User: The target is protein-N(pi)-phosphohistidine--D-fructose phosphotransferase from Bacteroidota.

Target sequence: MKIVLITACLAGVAQSKMAAVAIKKEVEARGFEISIEEQGGHKVTVRLSQEQIDTADVVIVAKAITISGRDRFRNKKVFETEVNKALRDPKGTVDKALEVINQK

Starting nanobody: QVQLQESGGGLVQAGGSLRLSCTTSGFTDSILILSWFRQAPGEEREFVGAIRADDGTLYYADSVKGRFTISRDNAKNTFYLQMNSLKTEDTAVYYCAALNLDLDLHSDSDSQIYWGQGTQVTVSS

The predicted pose of the binder on its target:
């Protein structure tokens, strides 16, 4: 099971970084793989390759601002949420993403 | 007025240990995440770790797992970063921060994070 996480906040925002760490902890505790792209208002710190996105079973988008490069996963199943919701309930966020995989 | 103040920074030899403290004041009763960040010269601020005040859940960056420990003393309104097995790469200004999870963060999440002033940690080889 491979998960891609895109987070997007204004540059330097601790919430996006904390949400990424919390989701990573939960995904890895379940034995799944995760690749993370963090986007800010000033720059993207890590940009995932198209291959990393294409091989993912689901894309999680946890945002407070508009994300860039959404065309890269137009053919992927996507669970979209807000950064603060992902941070409040990391387990529920992963659960909802897995439910999206099982929907038609 | 909400305030955070770091202390405990200094010069330490590689392999050594240091404990940072962050004293908090002026917060209302809220669900908080209390966190440590660091910033080396010319680099962006990097997440180090956090403690979730309501349930004590701990989070650490991969670069510090197993070496750094966060703890809290509610009676003193203080939380700590215990840094062990320090490396020269750990040299940075360390900031504590607080995030109120009860707030709606839909628009401008930077305005809802409170930062301390920073304390310098220098690890010499």
């Amino acid at each position: 099971m491979k998960i891609v996480l895109i987070t997007a906040c204004l540059a330097g925002v601790a919430q996006s970084k904390m949400a990424a760490v919390a989701i990573k902890k939960e995904v890895e505790a379940r034995g799944f793989e995760i690749s993370i792209e963090e986007q800010g208002g000033h720059k993207v710190t890590v940009r995932l390759s198209q291959e990393q996105i294409d091989t993912a079973d689901v894309v999680i988008v946890a945002k407070a601002i508009t994300i860039s490069g959404r065309d890269r996963f137009r053919n992927k199943k996507v669970f979209e949420t807000e950064v603060n919701k992902a941070l409040r309930d990391p387990k529920g966020t992963v659960d909802k993403a897995l439910e999206v995989i099982n929907q038609k | 007025q909400v305030q955070l103040q770091e202390s405990g920074g200094g010069l330490v030899q590689a392999g050594g240990s240091l404990r940072l403290s962050c004293t908090t004041s002026g917060f209302t009763d809220s669900i908080l995440i209390l966190s440590w960040f660091r910033q080396a010269p010319g680099e962006e601020r990097e997440f180090v770790g956090a403690i979730r005040a309501d349930d004590g859940t701990l989070y650490y960056a991969d670069s510090v797992k197993g070496r750094f420990t966060i703890s809290r003393d509610n009676a003193k309104n203080t939380f700590y970063l215990q840094m062990n097995s320090l490396k020269t790469e750990d040299t940075a200004v360390y900031y504590c921060a607080a995030l109120n999870l009860d707030l709606d963060l839909h628009s401008d999440s930077d305005s809802q994070i409170y930062w301390g002033q920073g304390t310098q940690v220098t690890v010499s080889s």

Expert: Every structure and effect on binding here is computed from a model's assessment of the interface, not measured.

User: The first step is S35W in the binder's CDR1, numbering each chain sequentially. The start has no reliable pose, so S35's contacts are unknown. Is this a gain-of-affinity swap?

Expert: No, it reduces predicted affinity. The pose remains uncertain, so contacts cannot explain why.

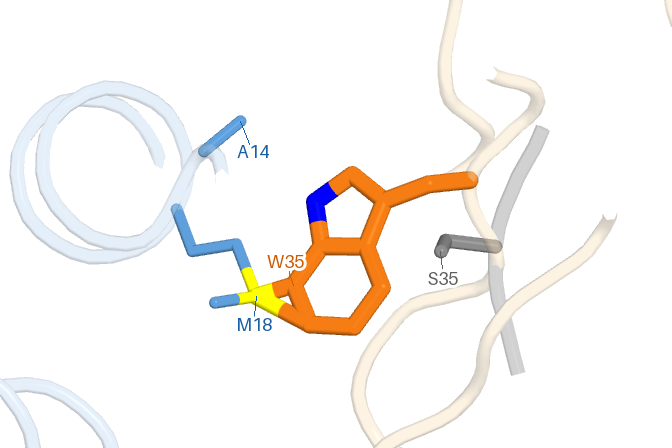
S35W near target A14 and M18, with the old side chain gray, the new one orange and target residues blue. These views use one predicted model apiece and draw its polar contacts as dashes; the text goes by what most predictions agree on, which may be fewer bonds.

User: R52, in CDR2, also has no assignable partner. Relative to the start, is R52D a tighter or a looser binder?

Expert: Looser, in the prediction. The swap reverses a charge, but with no dependable pose, the cause stays open.

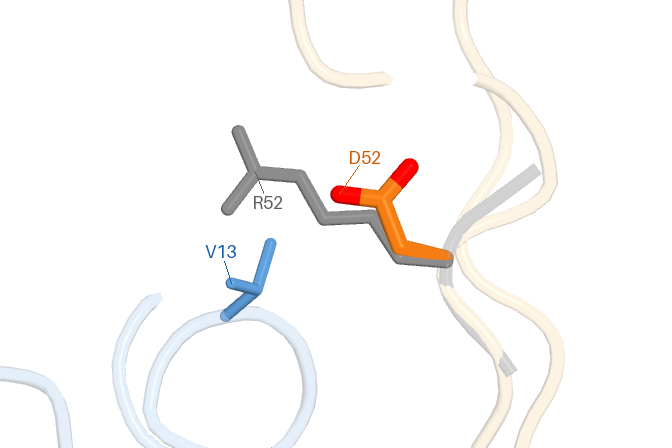
R52D near target V13, with the old binder overlaid on the new pose.

User: The contacts of L58 in CDR2 are equally unclear. Is L58T worse at binding than the start?

Expert: Yes, it is predicted to be worse. Threonine is smaller and more polar, but the model cannot place this variant well enough to say why it loses.

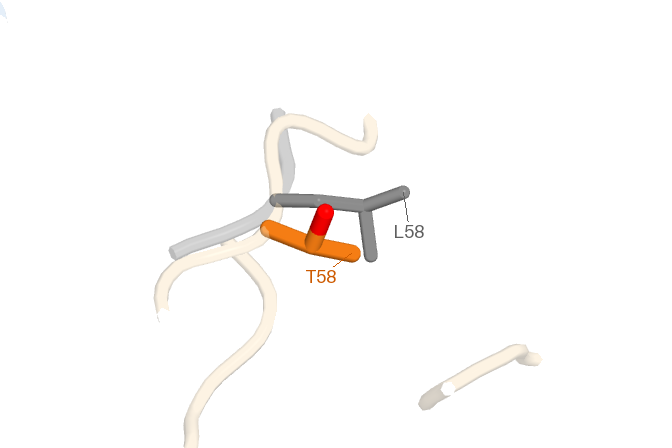
L58T, with no target residue close enough to draw.

User: L103, in CDR3, has no known contacts either. Does L103P gain affinity?

Expert: Yes, predicted affinity improves, and this becomes the best design so far. P103 only grazes target R88. Proline restricts the backbone, so it may help by shaping the loop.

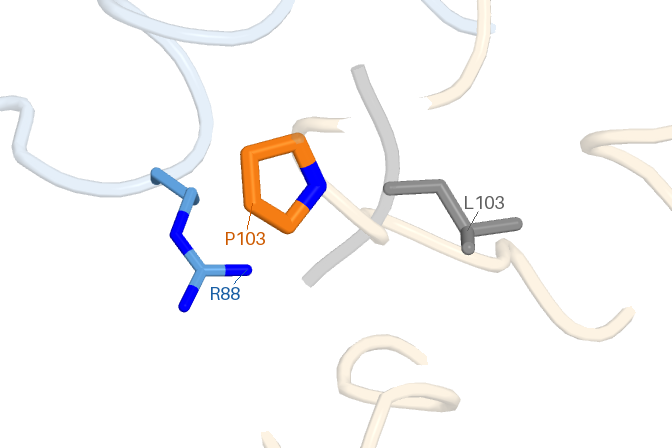
L103P near target R88, with the old binder overlaid on the new pose.

User: With P103 in place, I33 in CDR1 rests against target L87. Is I33Y tighter or looser?

Expert: Much tighter, by prediction. Y33 keeps the L87 contact, reaches target M18 and hydrogen-bonds to the L87 backbone. Its ring probably covers these hydrophobic side chains while its hydroxyl anchors it. L103P+I33Y carries forward as the best design so far.

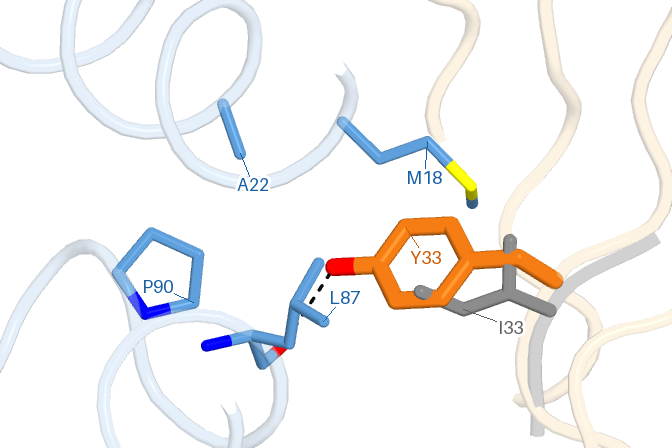
I33Y among target M18, A22, L87 and P90.

User: Y33F removes the hydroxyl from that ring against target M18 and L87. Is it worse at binding than the best design so far?

Expert: Yes, modelled binding is worse. F33 still touches both but loses the backbone hydrogen bond, the likely cost. Elsewhere, binder L32 meets target L87, and binder W115 leaves target A14.

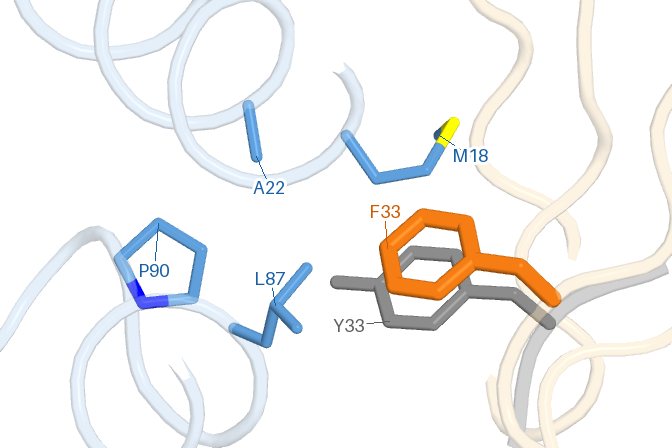
Y33F among target M18, A22, L87 and P90.

User: D108 in CDR3 sits near target E82, another negative charge. Does D108N raise affinity?

Expert: No, predicted affinity is about the same, so D108 stays. N108 touches target L10, while binder I113 loses target A14. Any repulsion relieved seems minor or offset.

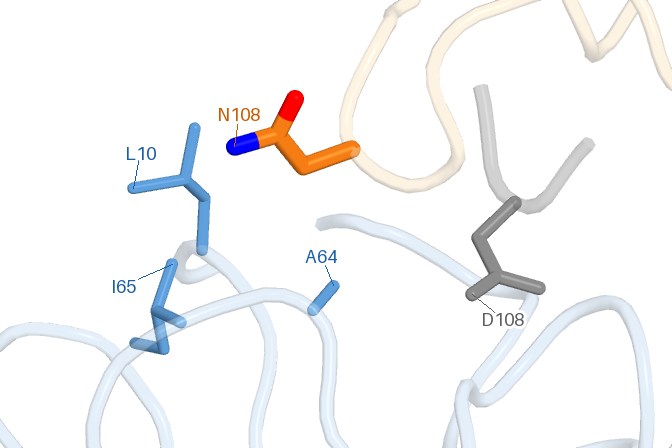
D108N near target L10, A64 and I65, with the old binder overlaid on the new pose.

User: L105 in CDR3 just brushes target R88. Is L105I tighter or looser?

Expert: Neither; computed affinity roughly matches the best design so far. I105 makes a backbone hydrogen bond to target N84, and binder I113 loses target A14. Such a bond needs no particular side chain, so isoleucine may add little.

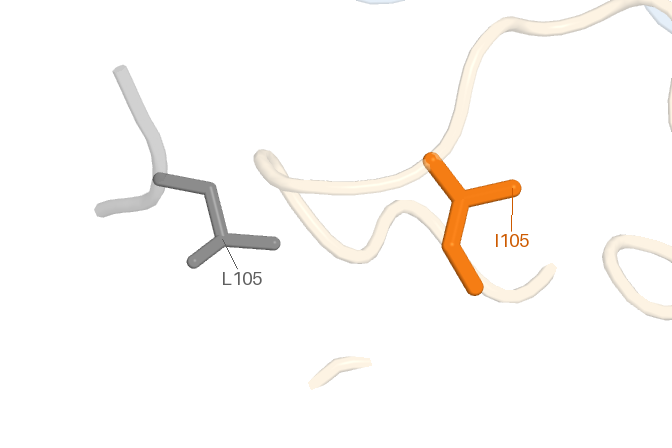
L105I, with the old binder overlaid on the new pose.

User: S109 in CDR3 has a backbone hydrogen bond to target N84. Does S109R bind worse?

Expert: No, the predictions are comparable. R109 finds no lasting partner, and binder I113 again leaves target A14, suggesting that both lost contacts are dispensable.

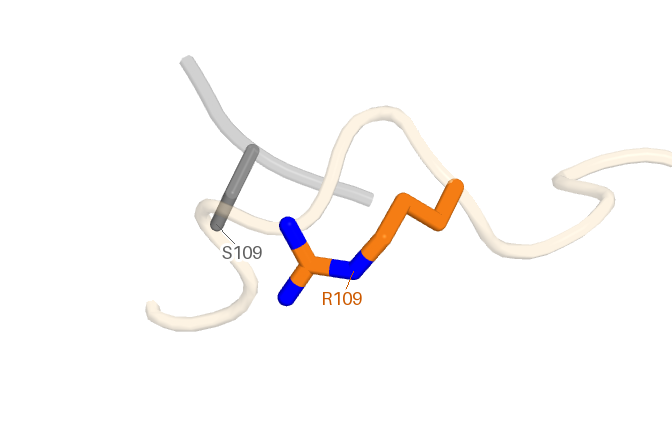
S109R, with the old binder overlaid on the new pose.

User: L105E puts a negative charge where leucine skims target R88. Is that a gain in affinity?

Expert: No, expected affinity is essentially unchanged. Glutamate could pair with arginine, but E105 holds no persistent contact, perhaps because it stays in water.

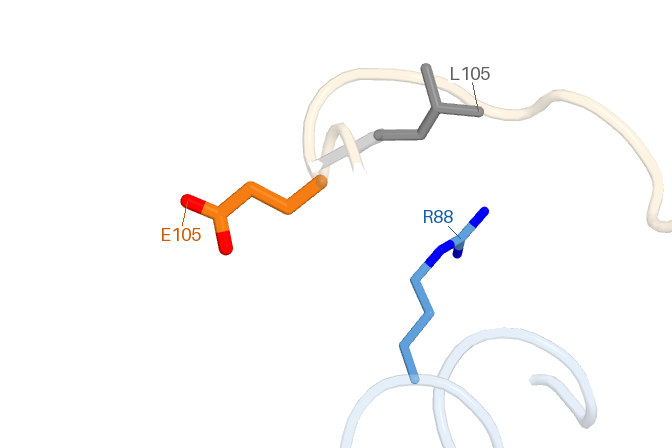
L105E near target R88.

User: S111 in CDR3 hydrogen-bonds to target Q15 and N84. Is S111D tighter or looser?

Expert: Neither, in the model. D111 gives up those bonds, and binder I113 loses target A14. The serine's bonds may be worth little more than bonds to water.

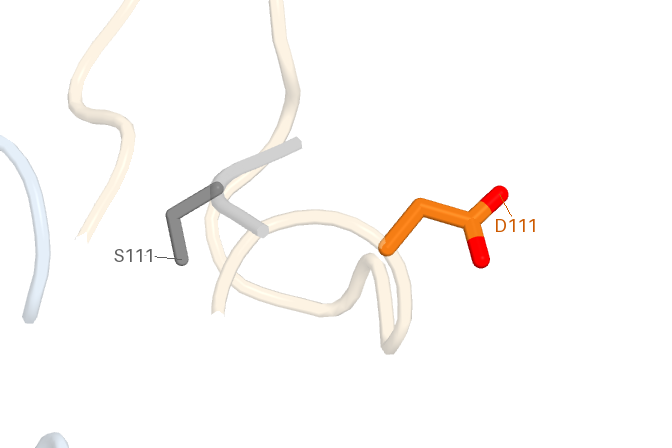
S111D, with the old binder overlaid on the new pose.

User: In the best design so far, still L103P+I33Y, R52 hydrogen-bonds to the backbone of target L87 and R88. Is R52Y worse at binding?

Expert: Yes, it is predicted to be far worse. Y52 keeps only the R88 bond, while binder L101 loses target L87 and binder I113 loses target A14. Arginine can donate to neighboring backbone carbonyls at once, which a rigid tyrosine probably cannot match here.

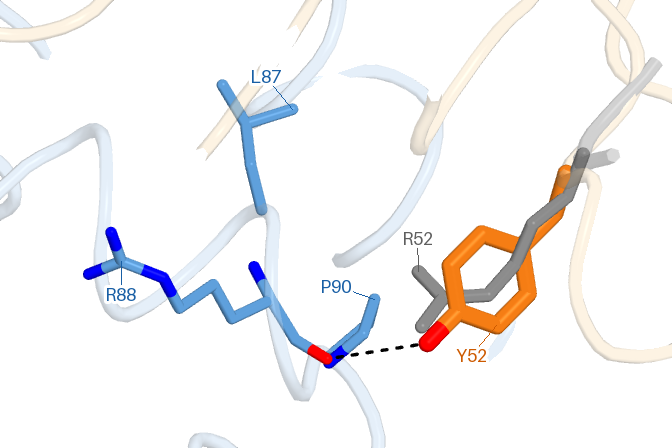
R52Y beside target L87, R88 and P90.

User: L105S shrinks the leucine that lightly touches target R88. Does affinity improve?

Expert: No, it is predicted to stay about level. S105 makes a backbone hydrogen bond to R88. Binder S107 and D108 gain backbone-mediated hydrogen bonds with target N84, and D108 touches target A64, but binder L101 leaves target L87. The loop seems to trade contacts without net benefit, and the swap is not kept.

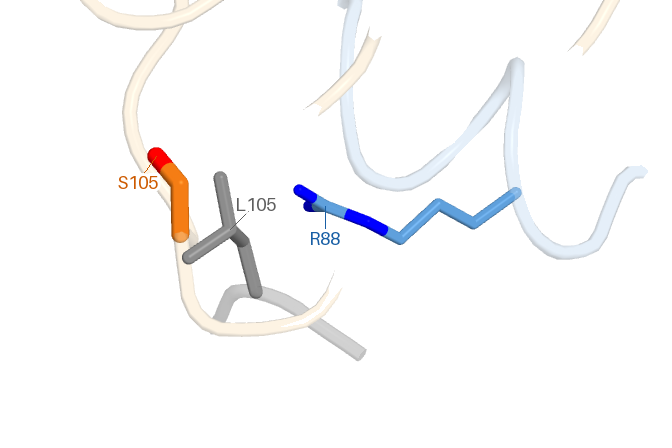
L105S near target R88, with the old binder overlaid on the new pose.

User: S111T retains a hydroxyl where serine bonds to target Q15 and N84. Is it tighter or looser?

Expert: Neither; modelled affinity is similar. T111 has no stable contact, and binder L99 loses target Q15 and L87. The contacts don't explain why this is tolerated.

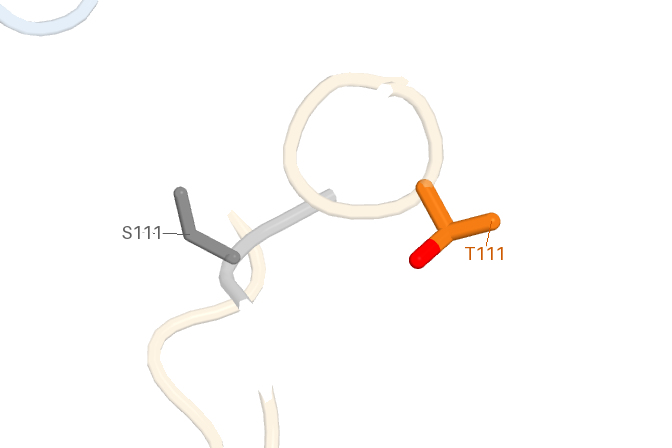
S111T, with the old binder overlaid on the new pose.

User: R52T shortens the side chain that reaches the backbone of target L87 and R88. Does it bind worse?

Expert: Yes, computed binding is worse. T52 makes no consistent contact, probably because it is too short. Binder S107 gains target A64, while binder T57 and I113 lose target K25 and A14, respectively. Tyrosine's larger penalty may reflect its ring disturbing nearby packing.

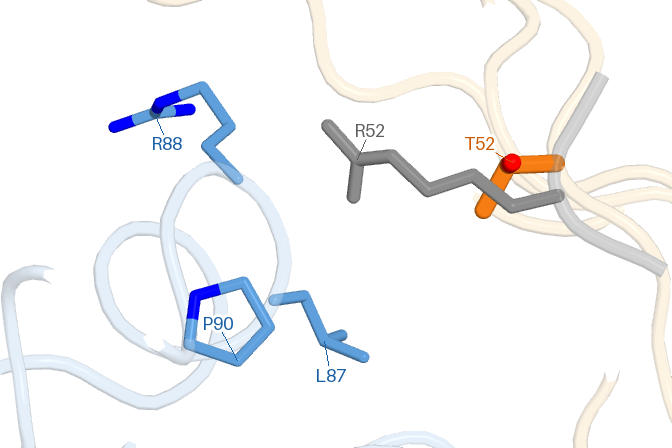
R52T beside target L87, R88 and P90.

User: S109Q lengthens the residue with a backbone bond to target N84. Is it a gain-of-affinity swap?

Expert: No, predicted affinity holds about steady. Q109 lies against target L10 instead. As with arginine, the side chain here seems to matter little.

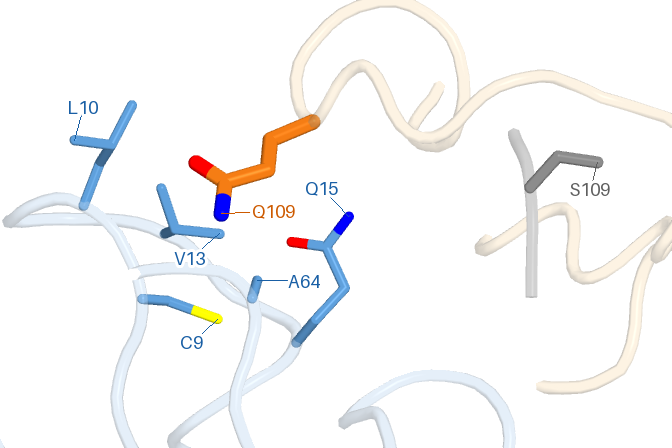
S109Q near target C9, L10, V13, Q15 and A64, with the old binder overlaid on the new pose.

User: Y33A removes the side chain that covers target M18 and L87 and bonds to the L87 backbone. Tighter or looser?

Expert: Far looser, by prediction, and the binder no longer has a reliable pose. Since phenylalanine costs less, the ring's packing probably matters in addition to the hydroxyl.

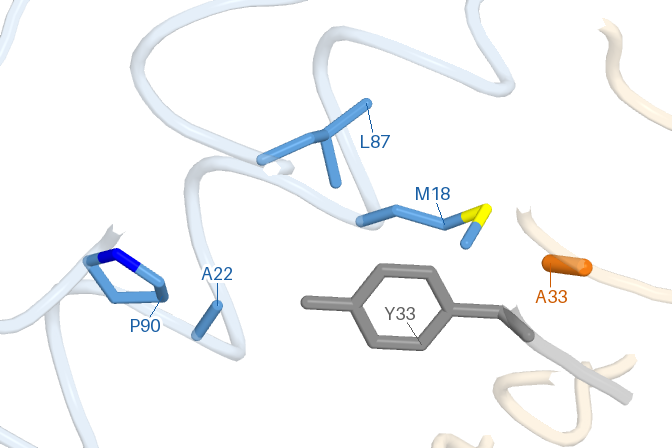
Y33A among target M18, A22, L87 and P90.

User: Y59 in CDR2 lies against target V21, A22 and K25. Is Y59A worse at binding than the best design so far?

Expert: Yes, far worse in the model. A59 only grazes V21 and K25, and binder I113 loses target A14. A methyl group probably cannot cover this helix face as the broad ring does.

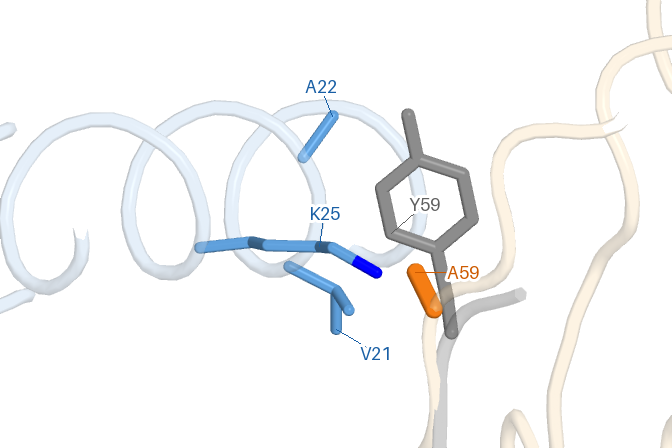
Y59A beside target V21, A22 and K25.

User: Which design is best overall?

Expert: L103P+I33Y is predicted to bind far better than the start, with moderate confidence in its interface.

Its sequence: QVQLQESGGGLVQAGGSLRLSCTTSGFTDSILYLSWFRQAPGEEREFVGAIRADDGTLYYADSVKGRFTISRDNAKNTFYLQMNSLKTEDTAVYYCAALNLDPDLHSDSDSQIYWGQGTQVTVSS

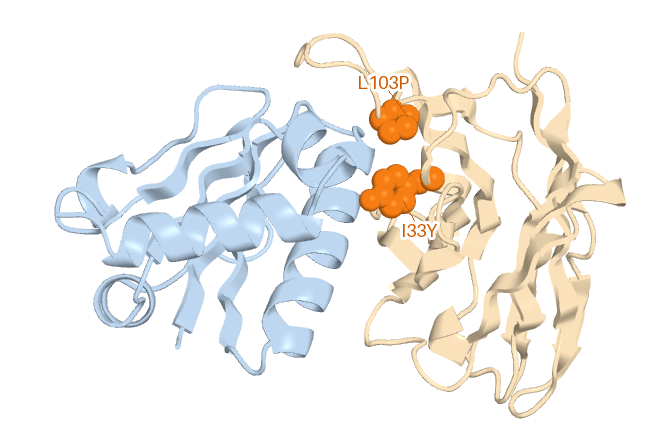
The whole final complex, with the target pale blue, the binder pale orange and the side chains from L103P+I33Y as orange spheres.

User: What does this target want from a binder?

Expert: The predictions favor aromatic packing on its helices and hydrogen bonds to its backbone. On the binder, that means tyrosine at 33 for target M18 and L87, arginine at 52 for the backbone of target L87 and R88, and a broad side chain like tyrosine at 59 for target V21, A22 and K25. Proline is favored at 103, possibly for loop shape.

Binder F37, F47, L99 and L101 add hydrophobic contacts, and binder D62 forms a salt bridge with target K24, though no swap tests these positions.

The predictions disfavor trimming either tyrosine or replacing R52 with tyrosine or threonine. R52D, S35W and L58T also fare worse, though only tested in the uncertainly placed start. Binder positions 105, 108, 109 and 111 tolerate the swaps tried without gaining, so the priority is keeping Y33, R52, Y59 and P103.